The starting design was an antibody Fv modelled against a DUF952 domain-containing protein from Alphaproteobacteria. All structures were predictions, and every effect on binding was computed from them rather than measured.

Target: MPLIFKIESESVWREAVATGWYAGADVDRSDGFVHFSTAQQITETAQRHFRGRAGLLAVAFEASDFGDRLVWEPSRGGALFPHLYPAAEGARIGLDPTRALWTMELPLGSDGVPIIPDRILAC

Starting design: VH: EVQLQQSGPELVQPGASVKISCKTSGYAFDFPKIHWVKQSHGKSLEWIGGINHRFGSTSYKQSFKDKATLTVDKSSSTAYMELNSLTSEDSAVYYCATHKFEYWGQGTLVTVSA VL: DILLTQSPAILSVSPGERVSFSCRASQSVYNYLHWFQQRINGSPRLLIEYADQSVSGIPSRFSGSGSGTDFTLTINSVESEDIADYYCQQGLSLPHTFGSGTKLEIK

The two are predicted to dock like this:
């Protein structure tokens, strides 16, 4: 199973670790699932959605750790993206941040796009 | 091609309820979410709520929480919206749409007679 | 709720003219801003997604720009079939919201 990645602000992620629950980004709550990217998808995700945003982390997860909650669904463009649904009917979206394998800072590039470290791209 | 086919127009009396259907076709897999949108005559679009096709979980705009009830029948790939306690304020065209609003139903006109 | 303000309410142009539609969000929606066309008696039709991304099947004369709070839809050469109402919509947070619309008329 591949690694999957969440781009999130360092402050939001730190708060999630402190409280024991990551409740997703605004768009995740709006859509009803946590959006992730693969190593092959994350550069475009950063470019499309995170331009000009500093203070970001990529948070790595093992896709198999989520079981049936992780559903690979077509996004615009037809490619399959990993979406993490609530654990049960009526549960809210999100995840236990102790499932994170590691985090990496995404520094802002000179063109305003967060730079994806080679360690992530090699995954 | 993806299609959303809605049930036909409704002429109803105040205080009644109506249930609008939205059948999806043309996908190998269910859409993750179906949205419902209200458009009163000559006015803009107003999001009512959405329903997750897999779990049946719902989200509603606050003003519609006591007005609309969203359900799905996975076996027929059909989403439903029931509007209760109808008043003239509820007369509108109602649309269903896919998760990212990329496909829309043809609309269902609901007319509440005075 | 994120308010989307569209201006002007009505645009009147001649065929072949370039026209621009404005949408302003009450707070940043990053690039989660989408544009729709609705012809008379028709359903909304997605034109531009994520502020500036083309949608399959939409004529290339339609383009979008902007990010954050200020967004623009442009038709580079208006055709008679473009007579419609145009709406912006934000998908960042619930409730999803639509702008009030801009009506495009031909002089």
């Amino acid at each position: 199973m591949p690694l999957i990645f969440k781009i999130e602000s360092e402050s939001v992620w730190r708060e999630a670790v402190a409280t024991g629950w990551y409740a997703g980004a605004d768009v995740d709550r709006s859509d009803g699932f946590v959006h992730f990217s693969t190593a092959q998808q994350i550069t475009e995700t950063a470019q499309r959605h995170f331009r000009g945003r500093a203070g970001l982390l990529a948070v790595a997860f093992e896709a198999s750790d989520f079981g049936d909650r992780l559903v690979w669904e077509p996004s615009r463009g037809g490619a399959l993206f990993p979406h993490l649904y609530p654990a049960a009917e009526g549960a809210r979206i999100g995840l236990d941040p102790t499932r994170a394998l590691w985090t990496m800072e995404l520094p802002l590039g000179s063109d305003g796009v967060p730079i994806i470290p080679d360690r992530i791209l090699a995954c | 091609e993806v299609q959303l086919q809605q049930s036909g127009p409704e002429l109803v009396q105040p205080g009644a309820s109506v249930k609008i259907s939205c059948k999806t076709s043309g996908y190998a897999f269910d859409f993750p979410k179906i949205h419902w949108v209200k458009q009163s005559h000559g006015k803009s679009l107003e999001w009512i709520g959405g329903i997750n096709h897999r779990f049946g979980s719902t989200s509603y705009k606050q003003s519609f929480k006591d007005k609309a009830t969203l359900t799905v029948d996975k076996s027929s790939s059909t989403a439903y919206m029931e509007l209760n306690s109808l008043t003239s304020e509820d007369s509108a065209v109602y649309y269903c749409a896919t998760h990212k609003f990329e496909y829309w139903g043809q609309g269902t006109l609901v007319t509440v007679s005075a | 709720d994120i308010l989307l303000t569209q201006s002007p309410a009505i645009l009147s142009v001649s065929p072949g003219e370039r026209v621009s539609f404005s949408c302003r969000a009450s707070q940043s929606v990053y690039n989660y801003l989408h544009w729709f066309q609705q012809r008379i008696n028709g359903s909304p039709r997605l034109l531009i997604e994520y502020a500036d991304q083309s949608v399959s099947g939409i004529p290339s004369r339609f383009s979008g720009s902007g990010s954050g709070t200020d967004f623009t839809l442009t038709i580079n050469s208006v055709e008679s079939e473009d007579i419609a109402d145009y709406y912006c919509q934000q998908g960042l947070s619930l409730p999803h919201t639509f702008g009030s619309g801009t009506k495009l008329e031909i002089k």

Residues were numbered sequentially along each chain, without an antibody numbering scheme. HC and LC denote the Fv's heavy and light chains.

In CDR-H1, HC Pro32 rested on target Glu73, and HC Lys33 hydrogen-bonded to the backbone of target Ser30. In CDR-H2, HC Asn52 and Phe55 lay against target Tyr85, while HC Arg54 formed a salt bridge with target Glu73. HC His99 of CDR-H3 met target Asp31 and Phe33. CDR-L1 and CDR-L2 faced target Arg48, His49 and Arg53, and CDR-L3 ran along the helix bearing target Asp26, Val27 and Ser30.

## Design 1: HC position 55

HC p.Phe55Met left predicted affinity essentially unchanged. The phenylalanine had leaned on target Tyr85; methionine kept that contact and also reached target Ala88. A flexible nonpolar chain could apparently stand in for the ring, but offered no clear advantage. The starting sequence remained the working design.

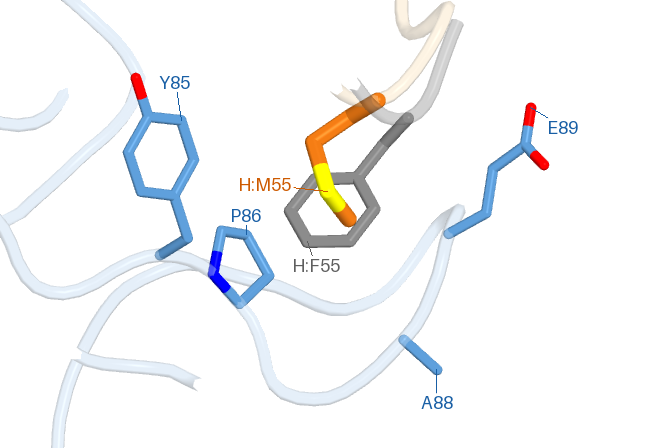
HC p.Phe55Met near target Tyr85, Pro86, Ala88 and Glu89, with the old side chain in gray, the new one in orange and target residues in blue. Each close-up shows one of several predicted models, with close polar atoms joined by dashes; the text counts only contacts that most of the models share.

## Design 2: LC positions 50, 92 and 93

LC p.Tyr50His, p.Leu92Gly and p.Ser93Arg together were predicted to bind worse. Previously, LC Tyr50 had sat against target His49, LC Leu92 had rested on target Asp26 with a backbone hydrogen bond to target Val27, and LC Ser93 had only grazed target Ser30. The edited Fv could not be placed reliably, so its contacts were unknown. Glycine removes a packing side chain and loosens a loop, but no single edit could be blamed. The set was discarded.

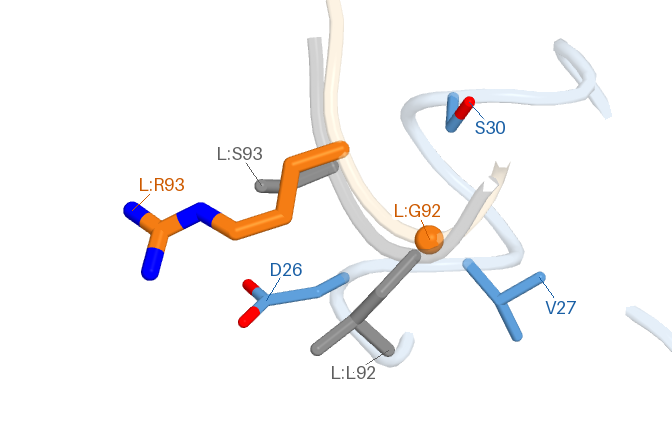
LC p.Leu92Gly and p.Ser93Arg, shown with target Asp26, Val27 and Ser30.

## Design 3: HC position 52

With HC p.Asn52Leu, predicted affinity increased greatly. Asparagine had packed against target Tyr85 alone, whereas leucine also reached target Gly32 and Phe33. Replacing a polar amide with a hydrocarbon of similar size probably suited this aromatic patch, where a buried amide would give up water for little in return.

Nearby, HC Asp30 met target Pro74, and HC Arg54 gained packing on target Tyr85 and a hydrogen bond to the backbone of target Asp68. HC Phe55 left target Tyr85, and LC Asn31 and Tyr32 each lost some contact with target His49. This became the working design.

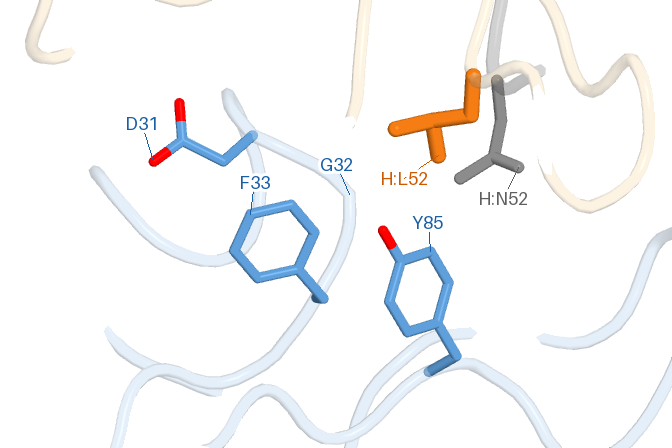
HC p.Asn52Leu with target Asp31, Gly32, Phe33 and Tyr85.

## Design 4: LC position 31

The predicted effect of LC p.Asn31His was neutral. In CDR-L1, asparagine's hydrogen bond to the backbone of target Arg48 gave way to histidine packing against and hydrogen-bonding to target His49. Neighboring LC Tyr30 lost its contact with target Arg53. The exchange appeared roughly even, and the edit was not retained.

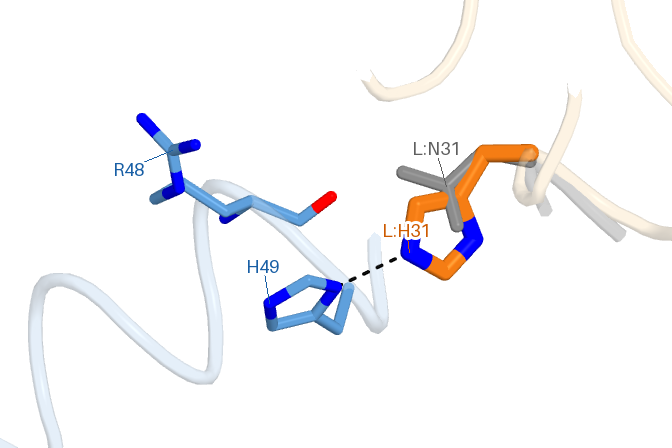
LC p.Asn31His beside target Arg48 and His49.

## Design 5: HC positions 55 and 57, LC position 50

Combining HC p.Phe55Trp, HC p.Ser57Asn and LC p.Tyr50Phe produced no clear change in predicted binding. HC Phe55 had only brushed target Pro86 and Glu89; tryptophan lay on target Tyr85 and Ala88 and hydrogen-bonded to the backbone of target Pro86. HC Asn57 bonded to the backbone of target Gly90 and Ala91, where serine had made no lasting contact. LC Phe50 stayed on target His49.

These gains may have been offset elsewhere: HC Leu52 left target Phe33, HC Asp30 left target Pro74, and HC Lys33 lost a hydrogen bond to the backbone of target Asp31. The working design was unchanged.

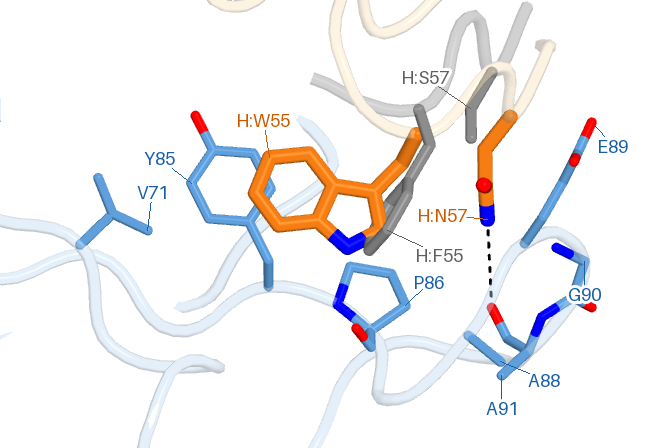
HC p.Phe55Trp and p.Ser57Asn with target Val71, Tyr85, Pro86 and Ala88 through Ala91.

## Design 6: LC position 50

On its own, LC p.Tyr50Phe was neither favored nor disfavored by the calculation. Both rings packed against target His49, suggesting that the tyrosine hydroxyl contributed little at this CDR-L2 position. Tyrosine was kept.

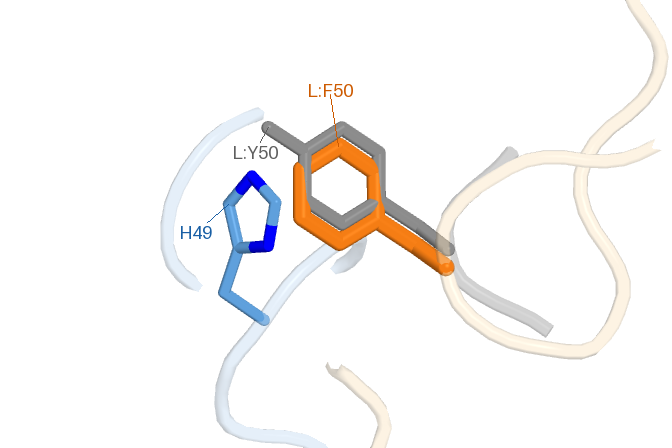
LC p.Tyr50Phe next to target His49.

## Design 7: HC position 31

The Fv carrying HC p.Phe31Met was predicted to bind more tightly. Its direct contacts explained little, since phenylalanine had skimmed target Pro74 and methionine only skimmed target Pro74, Ser75 and Arg76. Elsewhere, HC Tyr27 gained packing and a backbone hydrogen bond at target Gly77, and HC Glu102 came against target Arg76. The slimmer, more flexible side chain may have let the HC settle against this target loop. The edit entered the working design.

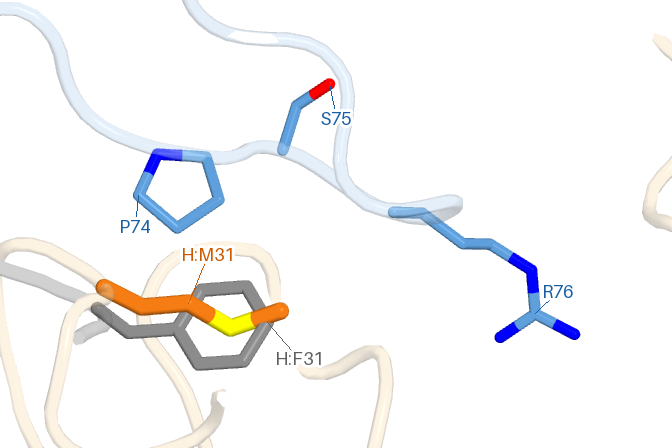
HC p.Phe31Met alongside target Pro74, Ser75 and Arg76.

## Design 8: HC position 99

HC p.His99Lys caused a large decrease in predicted affinity. Histidine had packed against target Asp31 and Phe33 and hydrogen-bonded to the aspartate. Lysine retained only the Phe33 contact, although its charge might have seemed a match for Asp31. The compact, polar ring probably fitted this site in a way that a long chain could not.

HC Tyr27 also lost its contacts with target Pro74 and Gly77, while HC Phe29 reached target Pro74 and the LC Leu94 backbone bonded to target Ser30. The edit was rejected.

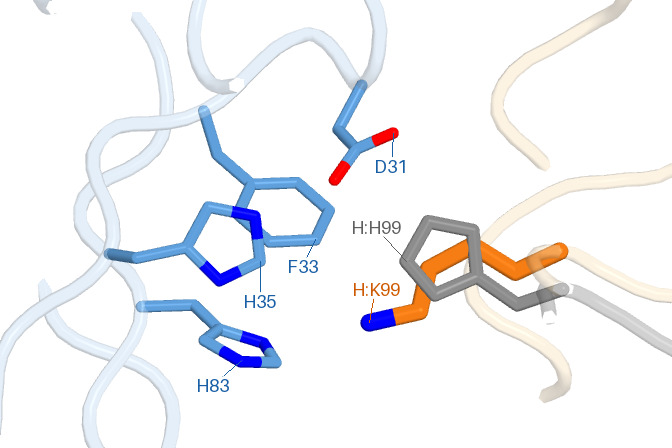
HC p.His99Lys with target Asp31, Phe33, His35 and His83.

## Design 9: LC position 92

The calculation strongly disfavored LC p.Leu92Trp. Like leucine, tryptophan packed against target Asp26 and Val27 and bonded through its backbone to target Ser30. It added a hydrogen bond to target Asp26 and a backbone bond to target Val27, so the local contacts did not explain the loss. Across the interface, HC Lys33 gained packing on target Asp31, but HC Tyr27 left target Pro74 and Gly77. The bulky indole may have altered how the whole Fv was seated. Leucine was retained.

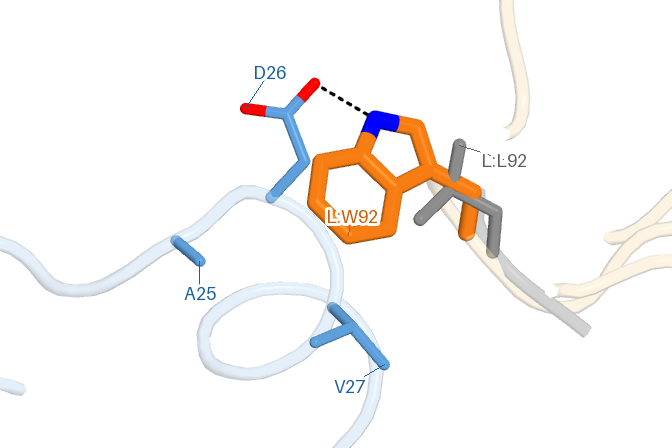
LC p.Leu92Trp near target Ala25, Asp26 and Val27.

## Design 10: HC positions 30, 32 and 55

A design with HC p.Asp30Val, p.Pro32Tyr and p.Phe55Trp was predicted to bind far more weakly. HC Val30 lost the aspartate's contact with target Pro74, and HC Tyr32 kept the proline's contact with target Glu73 but not with target Phe33. HC Trp55 lay on target Tyr85 and Ala88, whereas phenylalanine had by then rested on Ala88 and Glu89.

The Fv shifted on the target, and HC Tyr27 again left target Pro74 and Gly77. Proline restrains the backbone, so replacing it may have reshaped CDR-H1, although the edits could not be separated. None was carried forward.

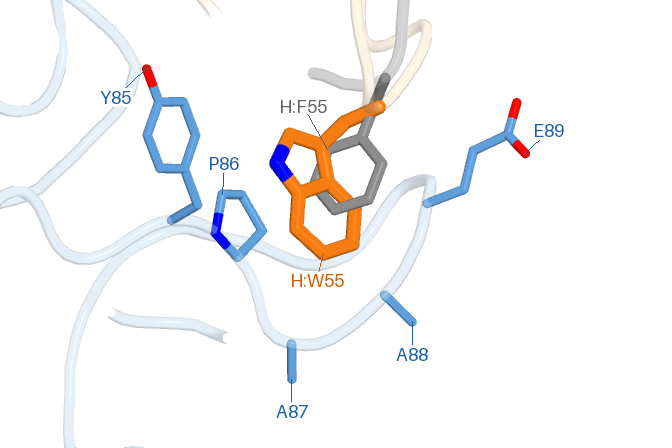
HC p.Phe55Trp with target Tyr85 through Glu89.

## Design 11: HC position 102, LC positions 30 and 31

For HC p.Glu102Asp together with LC p.Tyr30Asp and p.Asn31His, the predicted effect was positive. HC Asp102 stayed against target Arg76. LC Asp30 formed a salt bridge with target Arg53, which tyrosine had scarcely reached, and LC His31 again exchanged the backbone bond to target Arg48 for packing and hydrogen bonding with target His49. Unedited LC Asp52 gained a salt bridge with target Arg51.

Better charge matching to this arginine-rich surface was a plausible explanation, particularly as the histidine edit alone had been neutral on an earlier background. Credit nevertheless belonged to the set, which joined the working design.

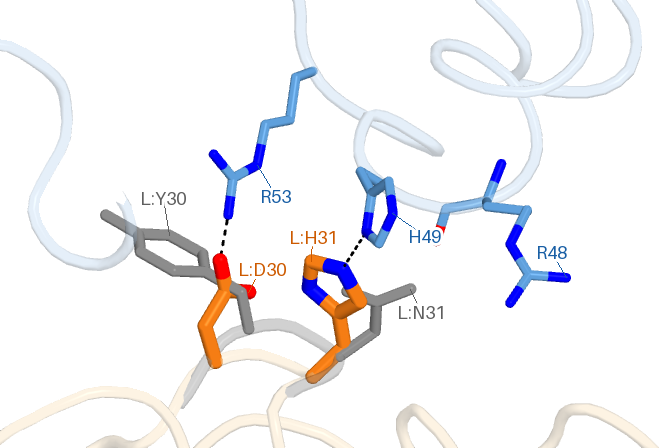
LC p.Tyr30Asp and p.Asn31His with target Arg48, His49 and Arg53.

## Design 12: HC position 27

After HC p.Tyr27Ser, predicted affinity was about the same. Tyrosine had covered target Pro74, Gly77 and Gly78 and hydrogen-bonded to the backbone of both glycines, whereas serine made no persistent contact. Those interactions therefore appeared dispensable, and their loss was unlikely by itself to explain the decreases in designs 8 to 10. The edit was not adopted.

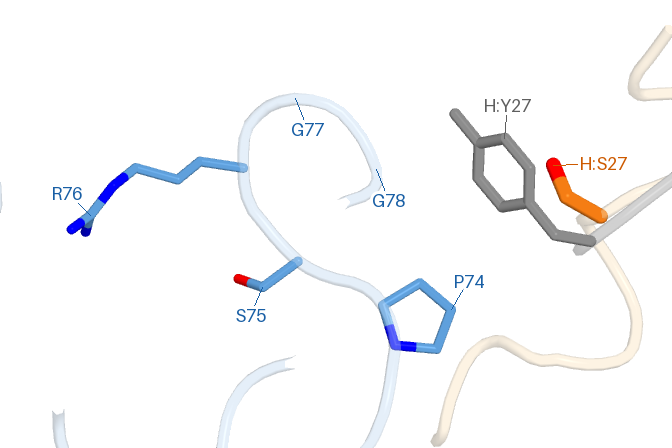
HC p.Tyr27Ser beside the target segment from Pro74 to Gly78.

## Design 13: HC positions 32 and 99, LC position 49

Predicted affinity fell steeply with HC p.Pro32Tyr, HC p.His99Ile and LC p.Glu49Tyr. HC Tyr32 again lacked the contact with target Phe33, and HC Ile99 kept target Phe33 but lost target Asp31, as lysine had. In the framework, LC Glu49 had formed salt bridges with target Arg48 and Arg76; uncharged tyrosine merely packed on Arg76.

HC Met31 gained contacts with target Val71 and Tyr85, while HC Tyr27 and Asp30 left target Pro74. Each edit removed a plausible anchor, so the loss could not be assigned to any one. The working design stood.

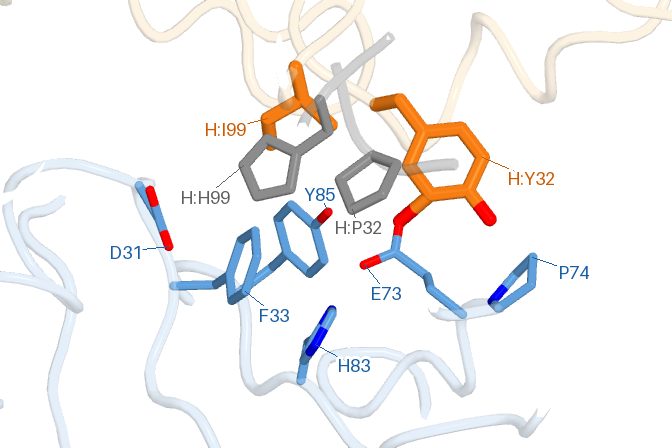
HC p.Pro32Tyr and p.His99Ile with target Asp31, Phe33, Glu73, Pro74, His83 and Tyr85.

## Design 14: HC position 27

HC p.Tyr27Val was predicted to bind about as well as the working design. Valine still touched target Pro74 but lost the tyrosine's packing and hydrogen bonds at target Gly77 and Gly78, and HC His99 lost its packing on target Phe33. As with serine, the result suggested that this position did not need a large ring. Tyrosine remained.

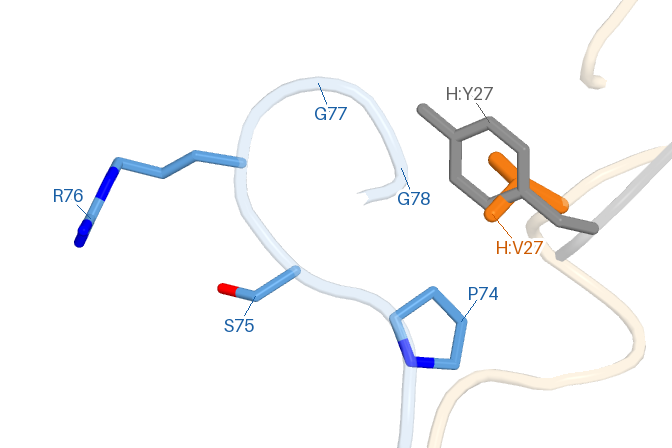
HC p.Tyr27Val with target Pro74, Ser75, Arg76, Gly77 and Gly78.

## Final design and target preferences

Design 11 was the best overall, carrying HC p.Phe31Met, p.Asn52Leu and p.Glu102Asp with LC p.Tyr30Asp and p.Asn31His. It was predicted to bind far better than the starting design, and its interface was modelled with confidence.

Final design: VH: EVQLQQSGPELVQPGASVKISCKTSGYAFDMPKIHWVKQSHGKSLEWIGGILHRFGSTSYKQSFKDKATLTVDKSSSTAYMELNSLTSEDSAVYYCATHKFDYWGQGTLVTVSA VL: DILLTQSPAILSVSPGERVSFSCRASQSVDHYLHWFQQRINGSPRLLIEYADQSVSGIPSRFSGSGSGTDFTLTINSVESEDIADYYCQQGLSLPHTFGSGTKLEIK

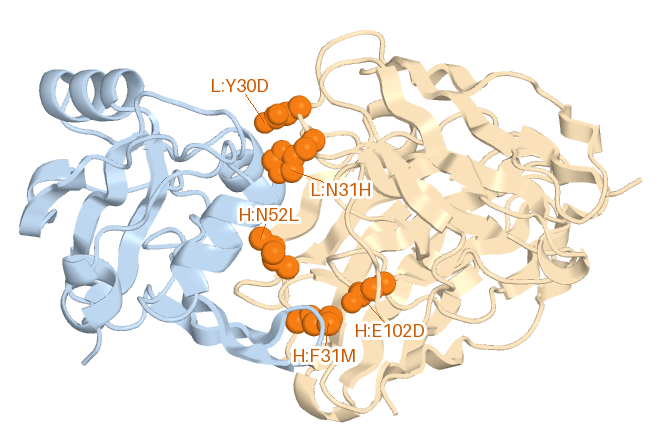
The final complex, with the target in pale blue, the binder in pale orange and side chains that differ from the start as orange spheres.

The predictions favored a leucine-like hydrophobe at HC position 52 against target Phe33 and Tyr85, histidine at HC position 99 against target Asp31, and methionine over phenylalanine at HC position 31. They were also consistent with keeping HC Pro32 by target Phe33 and placing acidic side chains opposite target Arg48, Arg51, Arg53 and Arg76, at LC positions 30, 49 and 52 and HC position 102, although none of these was tested alone. Target His49 accepted tyrosine or phenylalanine at LC position 50, and HC positions 27 and 55 tolerated substitution without gain.

The calculation most clearly argued against lysine at HC position 99 and against tryptophan at LC position 92, where leucine better suited target Asp26 and Val27. Combinations containing HC Tyr32 or LC Gly92 were also disfavored. Extra contacts alone did not raise predicted affinity; the preferred designs matched the target's aromatic patch and its arginines without adding bulk against its helix.